Q: How can a small protein hold on to a mostly helical surface where greasy side chains lie among charged and polar ones that are comfortable in water? The target here is a DUF4258 domain-containing protein from Methanomicrobia, and the design is a 65-residue minibinder.

Target: MSNKIKVIITRHAVERLFERRPTWYRKISGEIVANIIVNVIRSGKCLERKKRRGDDEEVSMRFSTSKYTICCTKVNDDTLIVTTIMNTKGMTEEYKMAIKLYSIESPYRGVTFIVSNPAKEIERWMREWAQRDMEKQAVLER

Starting binder: MRYRLELERDGRRLRYELEFPASSDEDQAFADRLIEVIVRAFRSGNPSDDDLIEALVDSLRSRFQ

In silico complex, binder last:
């Protein structure tokens, strides 16, 4: 396993974070968002799933703390793509049982994470999410 | 590196003592930014920010271990 792991955060993952925690908007920077995300990867219980699509194999990993579950695609031995974020309380009973029976401690506890996204890119996604949320709230209040 | 957070507002009290190995100037600057957000969130007095404070404290502990 590499001592350095590249992490690529998707727009969708950032949107999901702020859907779950809308009051965090304007209180944290993109750098802090990235740090919160990699902390779950570093410290969470891990489940890995392999899925075959023809000759290709897709590897996904889920990292769960008591509060958050982060879904990743494992691109290779040194690169993860963060695809989404969920509240752990909202996971199915089947998932909660799988964590209890089959999870391991994160294999990334001792590695250095390199987040490929510039903080300004994450902050742009945060602003775009906030604009859409503001428009949504205005419609609901009508 | 050693951080002591002792904050009090309206009967609420936040006390953390965090001790880390020596680290770079960059790590100290990042830790200082996290602490600034923690302090601001605590001083706002909004209970909905307790989850944020917890996440940031956890980030300090995890990042420097």
């Amino acid at each position: 396993m590499s001592n350095k792991i590249k992490v690529i955060i998707t727009r969708h993952a950032v949107e999901r974070l702020f859907e779950r925690r809308p009051t965090w908007y304007r209180k944290i920077s993109g750098e802090i968002v990235a740090n919160i995300i990699v902390n779950v990867i570093r410290s969470g219980k891990c489940l890995e799933r392999k899925k075959r699509r023809g000759d290709d194999e897709e590897v996904s990993m889920r990292f769960s703390t008591s509060k958050y579950t982060i879904c990743c695609t494992k691109v290779n031995d040194d690169t993860l793509i963060v695809t989404t974020i969920m509240n752990t309380k909202g996971m199915t009973e089947e998932y909660k049982m799988a964590i209890k029976l089959y999870s391991i401690e994160s294999p990334y506890r001792g590695v250095t994470f390199i987040v490929s996204n510039p903080a300004k890119e994450i902050e742009r996604w945060m602003r775009e999410w906030a604009q859409r949320d503001m428009e949504k709230q205005a419609v609901l209040e009508r | 590196m050693r951080y002591r957070l002792e904050l009090e507002r309206d009967g609420r009290r936040l006390r953390y003592e965090l001790e880390f190995p020596a680290s770079s100037d960059e790590d100290q600057a990042f830790a200082d930014r996290l602490i600034e957000v923690i302090v601001r969130a605590f001083r706002s007095g909004n209970p909905s920010d307790d989850d944020l404070i917890e996440a940031l404290v956890d980030s300090l502990r995890s990042r420097f271990q």

A: It has to cover the greasy surface while offering the polar groups something in place of water. The starting design approaches with two helices, the second supplying most of the contacts. Every structure and effect discussed here is computed, and none comes from measurement. Each variant is built on the incumbent, the best design so far, and compared with it.

Q: Could L to V at position 52 give the binder a tighter hold on the target?

A: No, the predicted hold is far looser. In the incumbent, L52 on helix 2 nestles against the target's W24, K27 and I28. With valine, no reliable bound arrangement emerges. Valine is shorter and less suited to a helix, so it may lose both reach and local structure. The starting design stays.

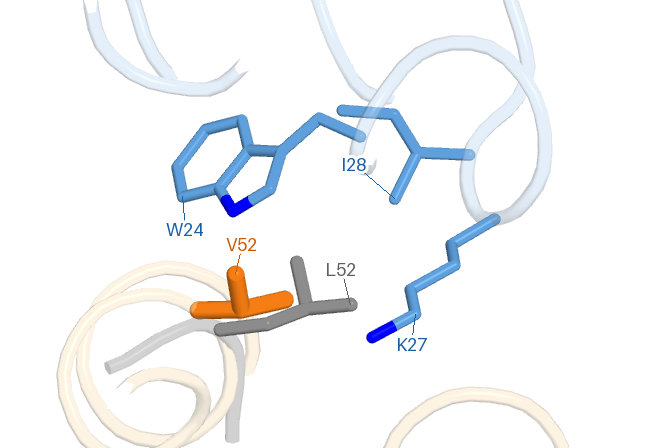
L to V at position 52, with the old side chain gray, the new one orange, and target residues W24, K27 and I28 blue. These views use one predicted model apiece and draw its polar contacts as dashes; a bond that most other predictions lack is treated as absent in the text.

Q: What happens to binding with D to A at position 51 and L to R at position 56?

A: It likely falls steeply, and the pair is dropped. On helix 2, D51 forms salt bridges with the target's R21 and K67, while L56 rests on its I36. The variant's placement is uncertain. Removing an acid from a basic patch and putting a charge against isoleucine could each be costly.

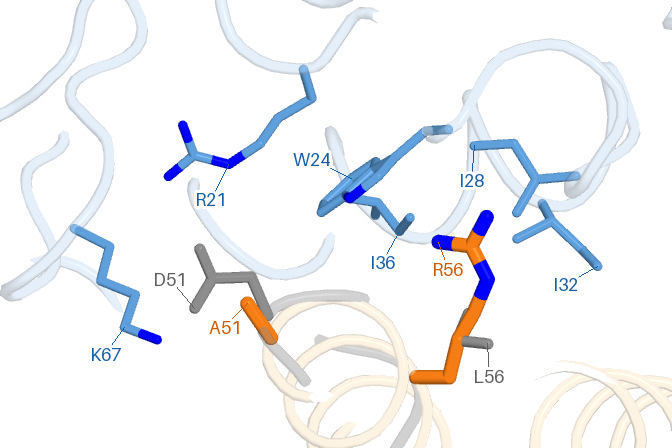
D to A at position 51 and L to R at position 56, overlaid on the earlier pose near target R21, I36 and K67.

Q: Does E to D at position 54, with A to G at position 55, weaken or strengthen binding?

A: It greatly weakens predicted binding, so the incumbent stands. The binder's E54 pairs with target K67, and its A55 lies against target W24. The variant finds no dependable fit. Aspartate shortens the acid's reach, while glycine removes a methyl group and tends to loosen helices, so either may contribute.

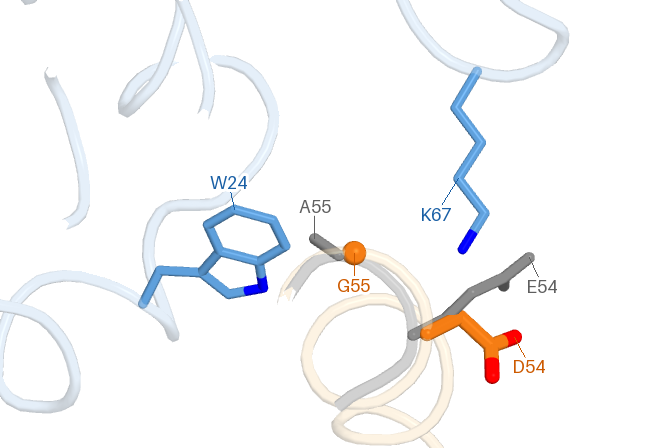
E to D at position 54 and A to G at position 55, beside target W24 and K67.

Q: Does R to V at position 13 undermine what the incumbent already does well?

A: No, it is predicted to keep pace. This position is on the binder's second strand, where neither side chain makes lasting contact with the target. Valine generally suits strands, but it brings no clear gain and is not kept.

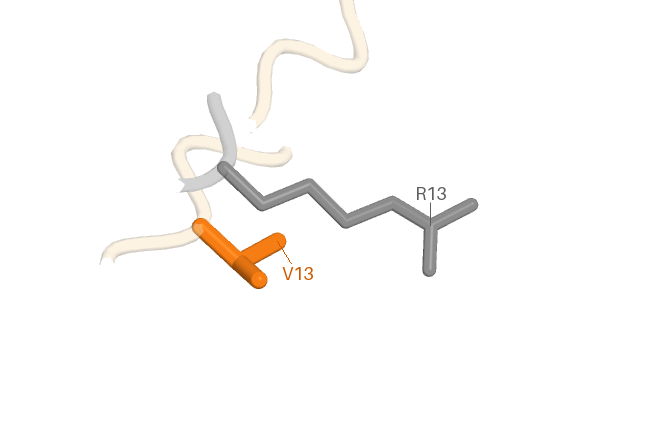
R to V at position 13, with no target residue close enough to show.

Q: Could F to S at position 30, with L to A at position 52, tighten the hold?

A: No, a much looser hold is expected, and both are discarded. F30 on helix 1 covers the target's E31, I32 and N35, while L52 sits by its W24, K27 and I28. Small side chains would strip nonpolar surface from both helices, which may explain why no convincing complex forms.

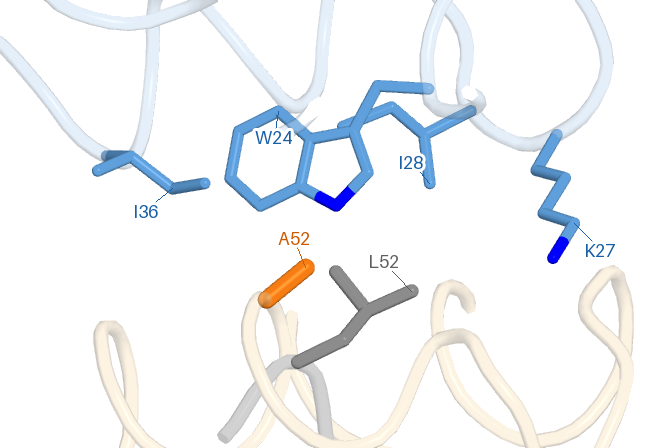
L to A at position 52, with target W24, K27, I28 and I36.

Q: What happens to binding with F to L at position 30 and E to Q at position 54?

A: It likely stays put. L30 still leans on target E31 but gives up I32 and N35, and the binder's neutral Q54 loses the salt bridge to target K67. Those contacts appear dispensable, at least in this combination. With no clear gain, the starting design remains.

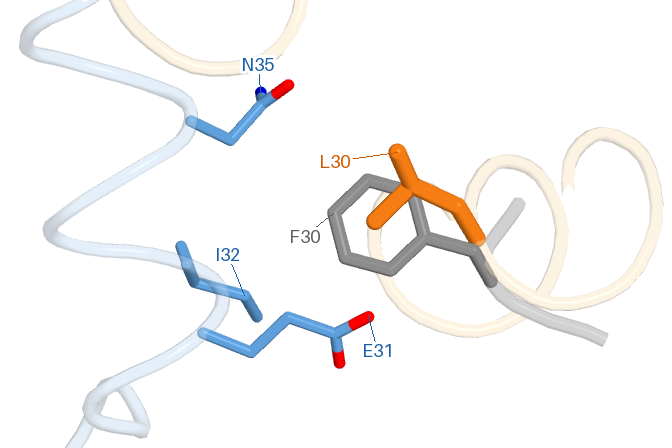
F to L at position 30, facing target E31, I32 and N35.

Q: Does D to Q at position 49, with D to N at position 51, weaken or strengthen binding?

A: It weakens modelled binding sharply, and neither is kept. On helix 2, D49 lies against target K27 and pairs with its charge, while D51 pairs with target R21 and K67. The variant cannot be placed with confidence. Amides can form hydrogen bonds but are neutral, so negative charge probably matters at one or both positions.

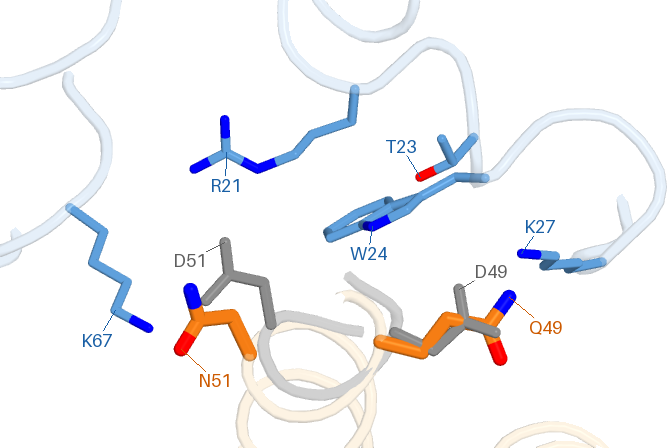
D to Q at position 49 and D to N at position 51, overlaid on the earlier pose near target R21, K27 and K67.

Q: Does L to A at position 34, with S to V at position 59, undermine the incumbent's strengths?

A: No, it builds on them in the predictions, and this variant becomes the incumbent. On helix 1, A34 only grazes target I32, which leucine presses against. On helix 2, serine's hydrogen bond to target N35 gives way to valine packing across N35, I36 and N39. The binder's D51 also trades its bridge to target K67 for packing and a hydrogen bond with W24. The added nonpolar contact at 59 is a plausible cause, though the replacements come together.

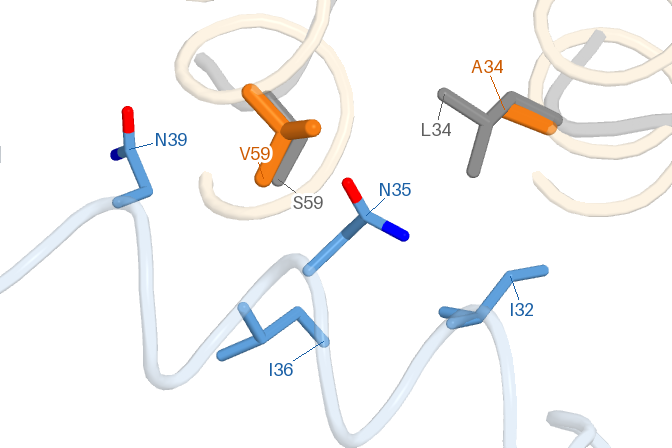
S to V at position 59 and L to A at position 34, with target I32, N35, I36 and N39.

Q: Could V to A at position 59 give a tighter hold?

A: No, the computed hold is looser, so V59 stays. Alanine keeps contact with target N39 but falls short of N35 and I36, and the binder's D51 switches from target W24 back to K67. This lone replacement supports the idea that valine's extra bulk is useful.

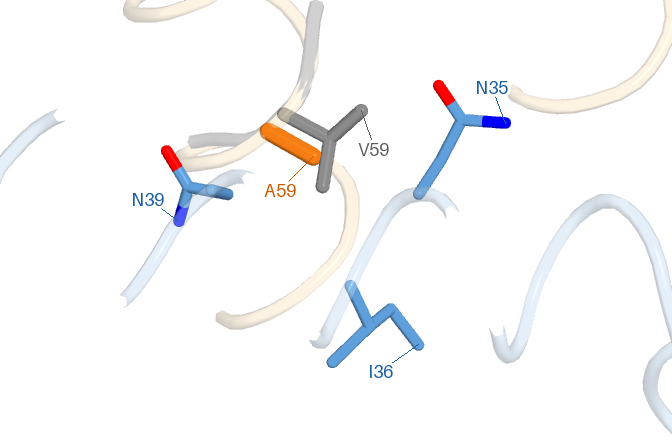
V to A at position 59, beside target N35, I36 and N39.

Q: What happens to binding with L to A at position 52 and S to F at position 62?

A: It likely drops a long way, and the incumbent is unchanged. L52 packs against target W24, K27 and I28, and the binder's S62 hydrogen bonds to target N39 and R42. The variant has no trustworthy bound position. Phenylalanine cannot make serine's bonds, but shrinking L52 could be enough, given the result with valine there.

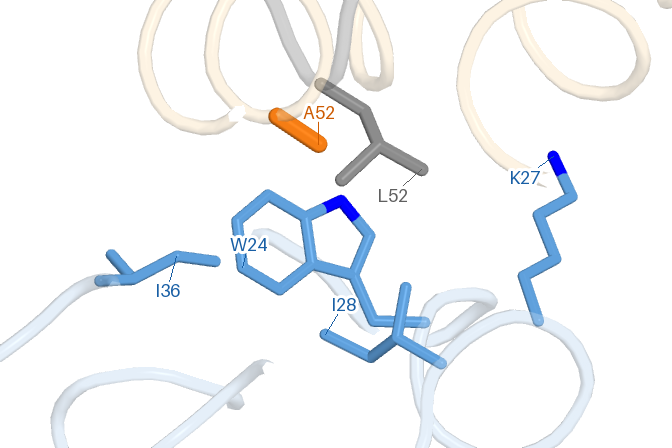
L to A at position 52, near target W24, K27, I28 and I36.

Q: Does V to L at position 37, with S to A at position 48, weaken or strengthen binding?

A: It is predicted to weaken binding, and the pair is set aside. On helix 1, V37 skims target K27 and I28, whereas leucine settles on I32. On helix 2, S48 brushes target T23, and alanine brushes W24 too. Elsewhere, binder D51 leaves target W24 for K67, and binder A55 replaces L56 against target I36. The larger leucine may nudge helix 2 out of its preferred seat.

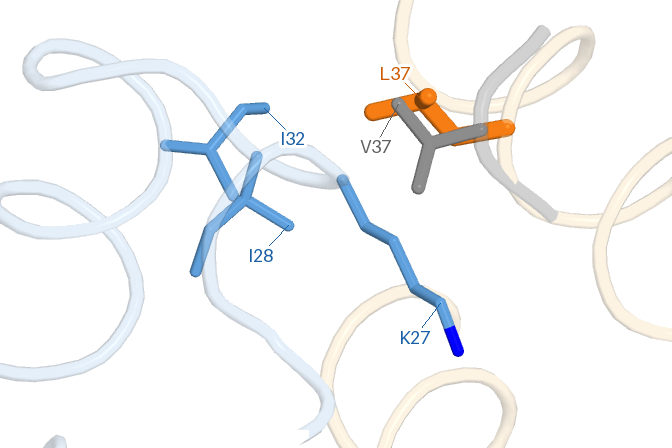
V to L at position 37, with target K27, I28 and I32.

Q: Does D to H at position 51, with R to E at position 63, undermine what the incumbent does well?

A: Yes, severely, according to the predictions, so neither carries forward. D51 bridges to target R21 and engages W24, while the binder's R63 hydrogen bonds to target N35. How the variant would sit is unclear. Losing the acid at 51 is again a suspect, although the charge reversal at 63 could also matter.

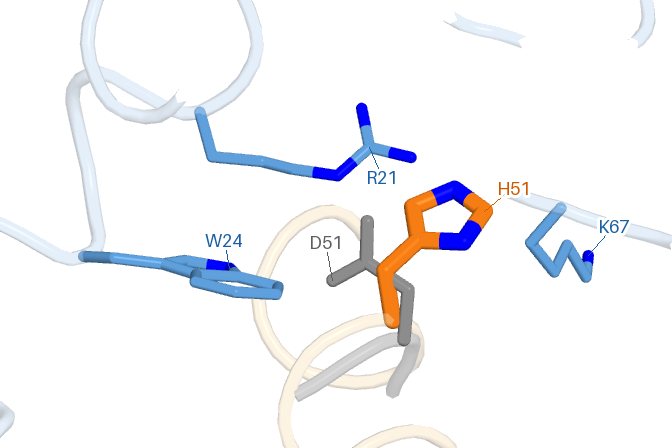
D to H at position 51, among target R21, W24 and K67.

Q: Could D to N at position 49, with E to D at position 54, tighten the hold?

A: No, the modelled hold is far looser, and the incumbent stays. N49 makes only a hydrogen bond to target K27, in place of packing and a salt bridge. The binder's shorter D54 hardly reaches target K67, and its D51 loses target R21 and W24. These mild-looking replacements seem to disrupt a connected set of charge pairs.

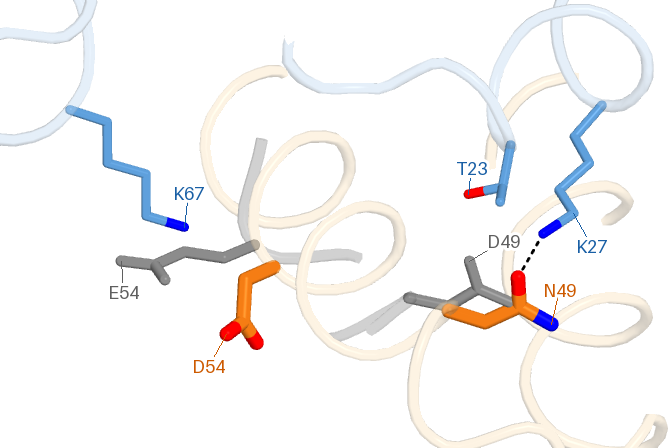
D to N at position 49 and E to D at position 54, with target T23, K27 and K67.

Q: What happens to binding with A to G at position 29 and D to E at position 51?

A: It likely goes up, and both enter the incumbent. Position 29 on helix 1 has no persistent target contact either way. E51 keeps the salt bridge to target R21 and the packing on W24, adds packing against R21 and Y68, and hydrogen bonds to Y68 instead of W24. Binder E54 and A55 gain packing on target K67 and Y68 respectively, while L52 loses target K27. Glutamate's extra methylene probably adds reach while preserving charge, though G29 may contribute.

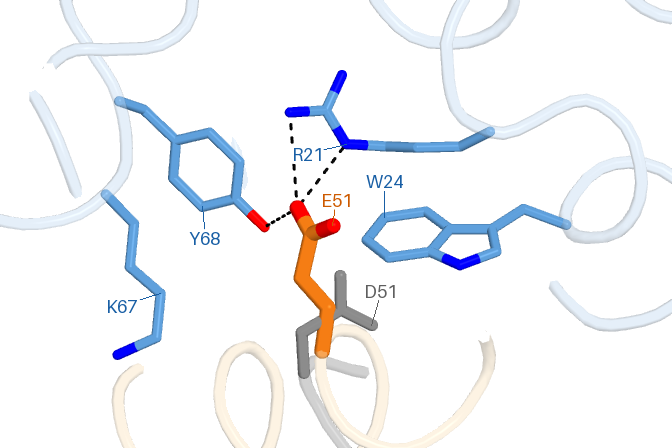
D to E at position 51, with target R21, W24, K67 and Y68.

Q: Does R to D at position 12 weaken or strengthen binding?

A: It strengthens predicted binding, and D12 is kept. Neither residue in this binder loop touches the target steadily. Elsewhere, binder E51 and R63 lose packing on target Y68 and R42 respectively, so the contacts do not explain the gain. A more negative binder might suit the site's basic residues, but that is conjecture.

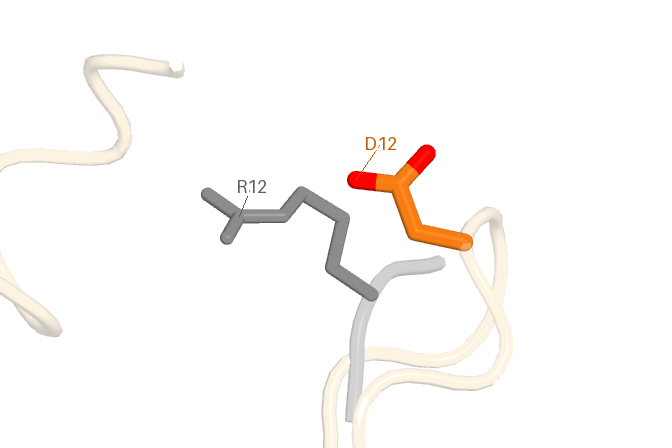
R to D at position 12, with the old binder overlaid on the new pose and no target residue close enough to show.

Q: Does V to L at position 37, with V to R at position 39, undermine the incumbent?

A: Yes, expected binding declines, and both valines stay. L37 presses on target I28, which valine only skims, while the binder's R39 finds no steady partner. Binder S62 gains a hydrogen bond to target R42, but L56 loses target I36. Both variants with L37 lose that packing, hinting that added bulk here disturbs the neighboring helix.

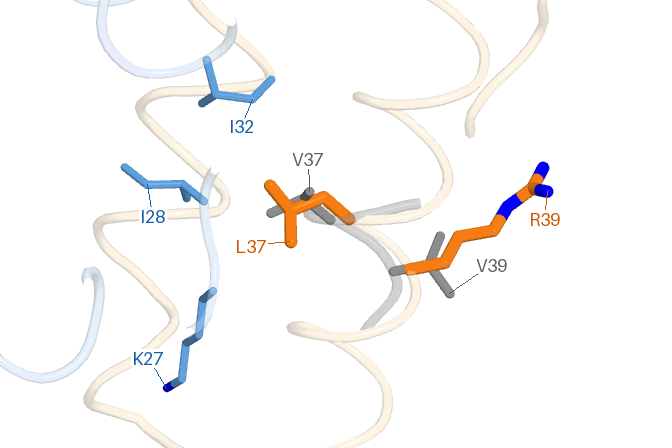
V to L at position 37 and V to R at position 39, with target K27, I28 and I32.

Q: Could E to Y at position 51, with L to F at position 52, give a tighter hold?

A: No, the prediction is a far looser hold, and the pair is dropped. E51 engages target R21, W24 and Y68, and L52 fits against target W24 and I28. No well-defined complex emerges with the aromatic pair. Tyrosine removes the charge, and the rings may be too bulky.

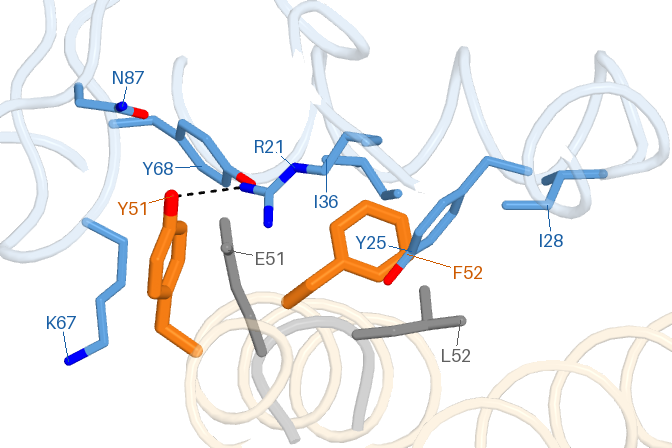
E to Y at position 51 and L to F at position 52, near target R21, I28, I36 and Y68.

Q: Which design comes out best overall?

A: The one carrying R to D at position 12, A to G at position 29, L to A at position 34, D to E at position 51 and S to V at position 59. It is predicted to bind far better than the start, with a confidently modelled interface.

Final binder: MRYRLELERDGDRLRYELEFPASSDEDQGFADRAIEVIVRAFRSGNPSDDELIEALVDVLRSRFQ

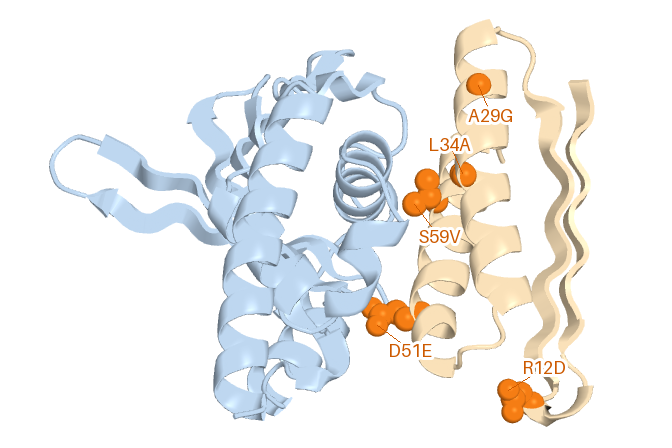
The whole final complex, with the target pale blue, the binder pale orange, and side chains that differ from the start as orange spheres.

Q: What does this target want from a binder?

A: The predictions favor a helix combining medium-sized nonpolar side chains with well-placed acids. Binder L52 meets target W24 and I28, L56 meets target I32 and I36, and V59 spans target N35, I36 and N39. The acids D49, E51 and D58 pair with the target's K27, R21 and K67 respectively, with E51 also bonding to target Y68. Binder S62 and R63 add hydrogen bonds to target N39 and N35. On helix 1, R33 pairs with target E31 beside the more tolerant position 30.

They disfavor shrinking L52 or V59. With less certainty, because the replacements come in pairs, they also disfavor removing the charge at 49 or 51, shortening E54, and enlarging V37. Away from the interface, they prefer aspartate to arginine at 12, for reasons the contacts leave open.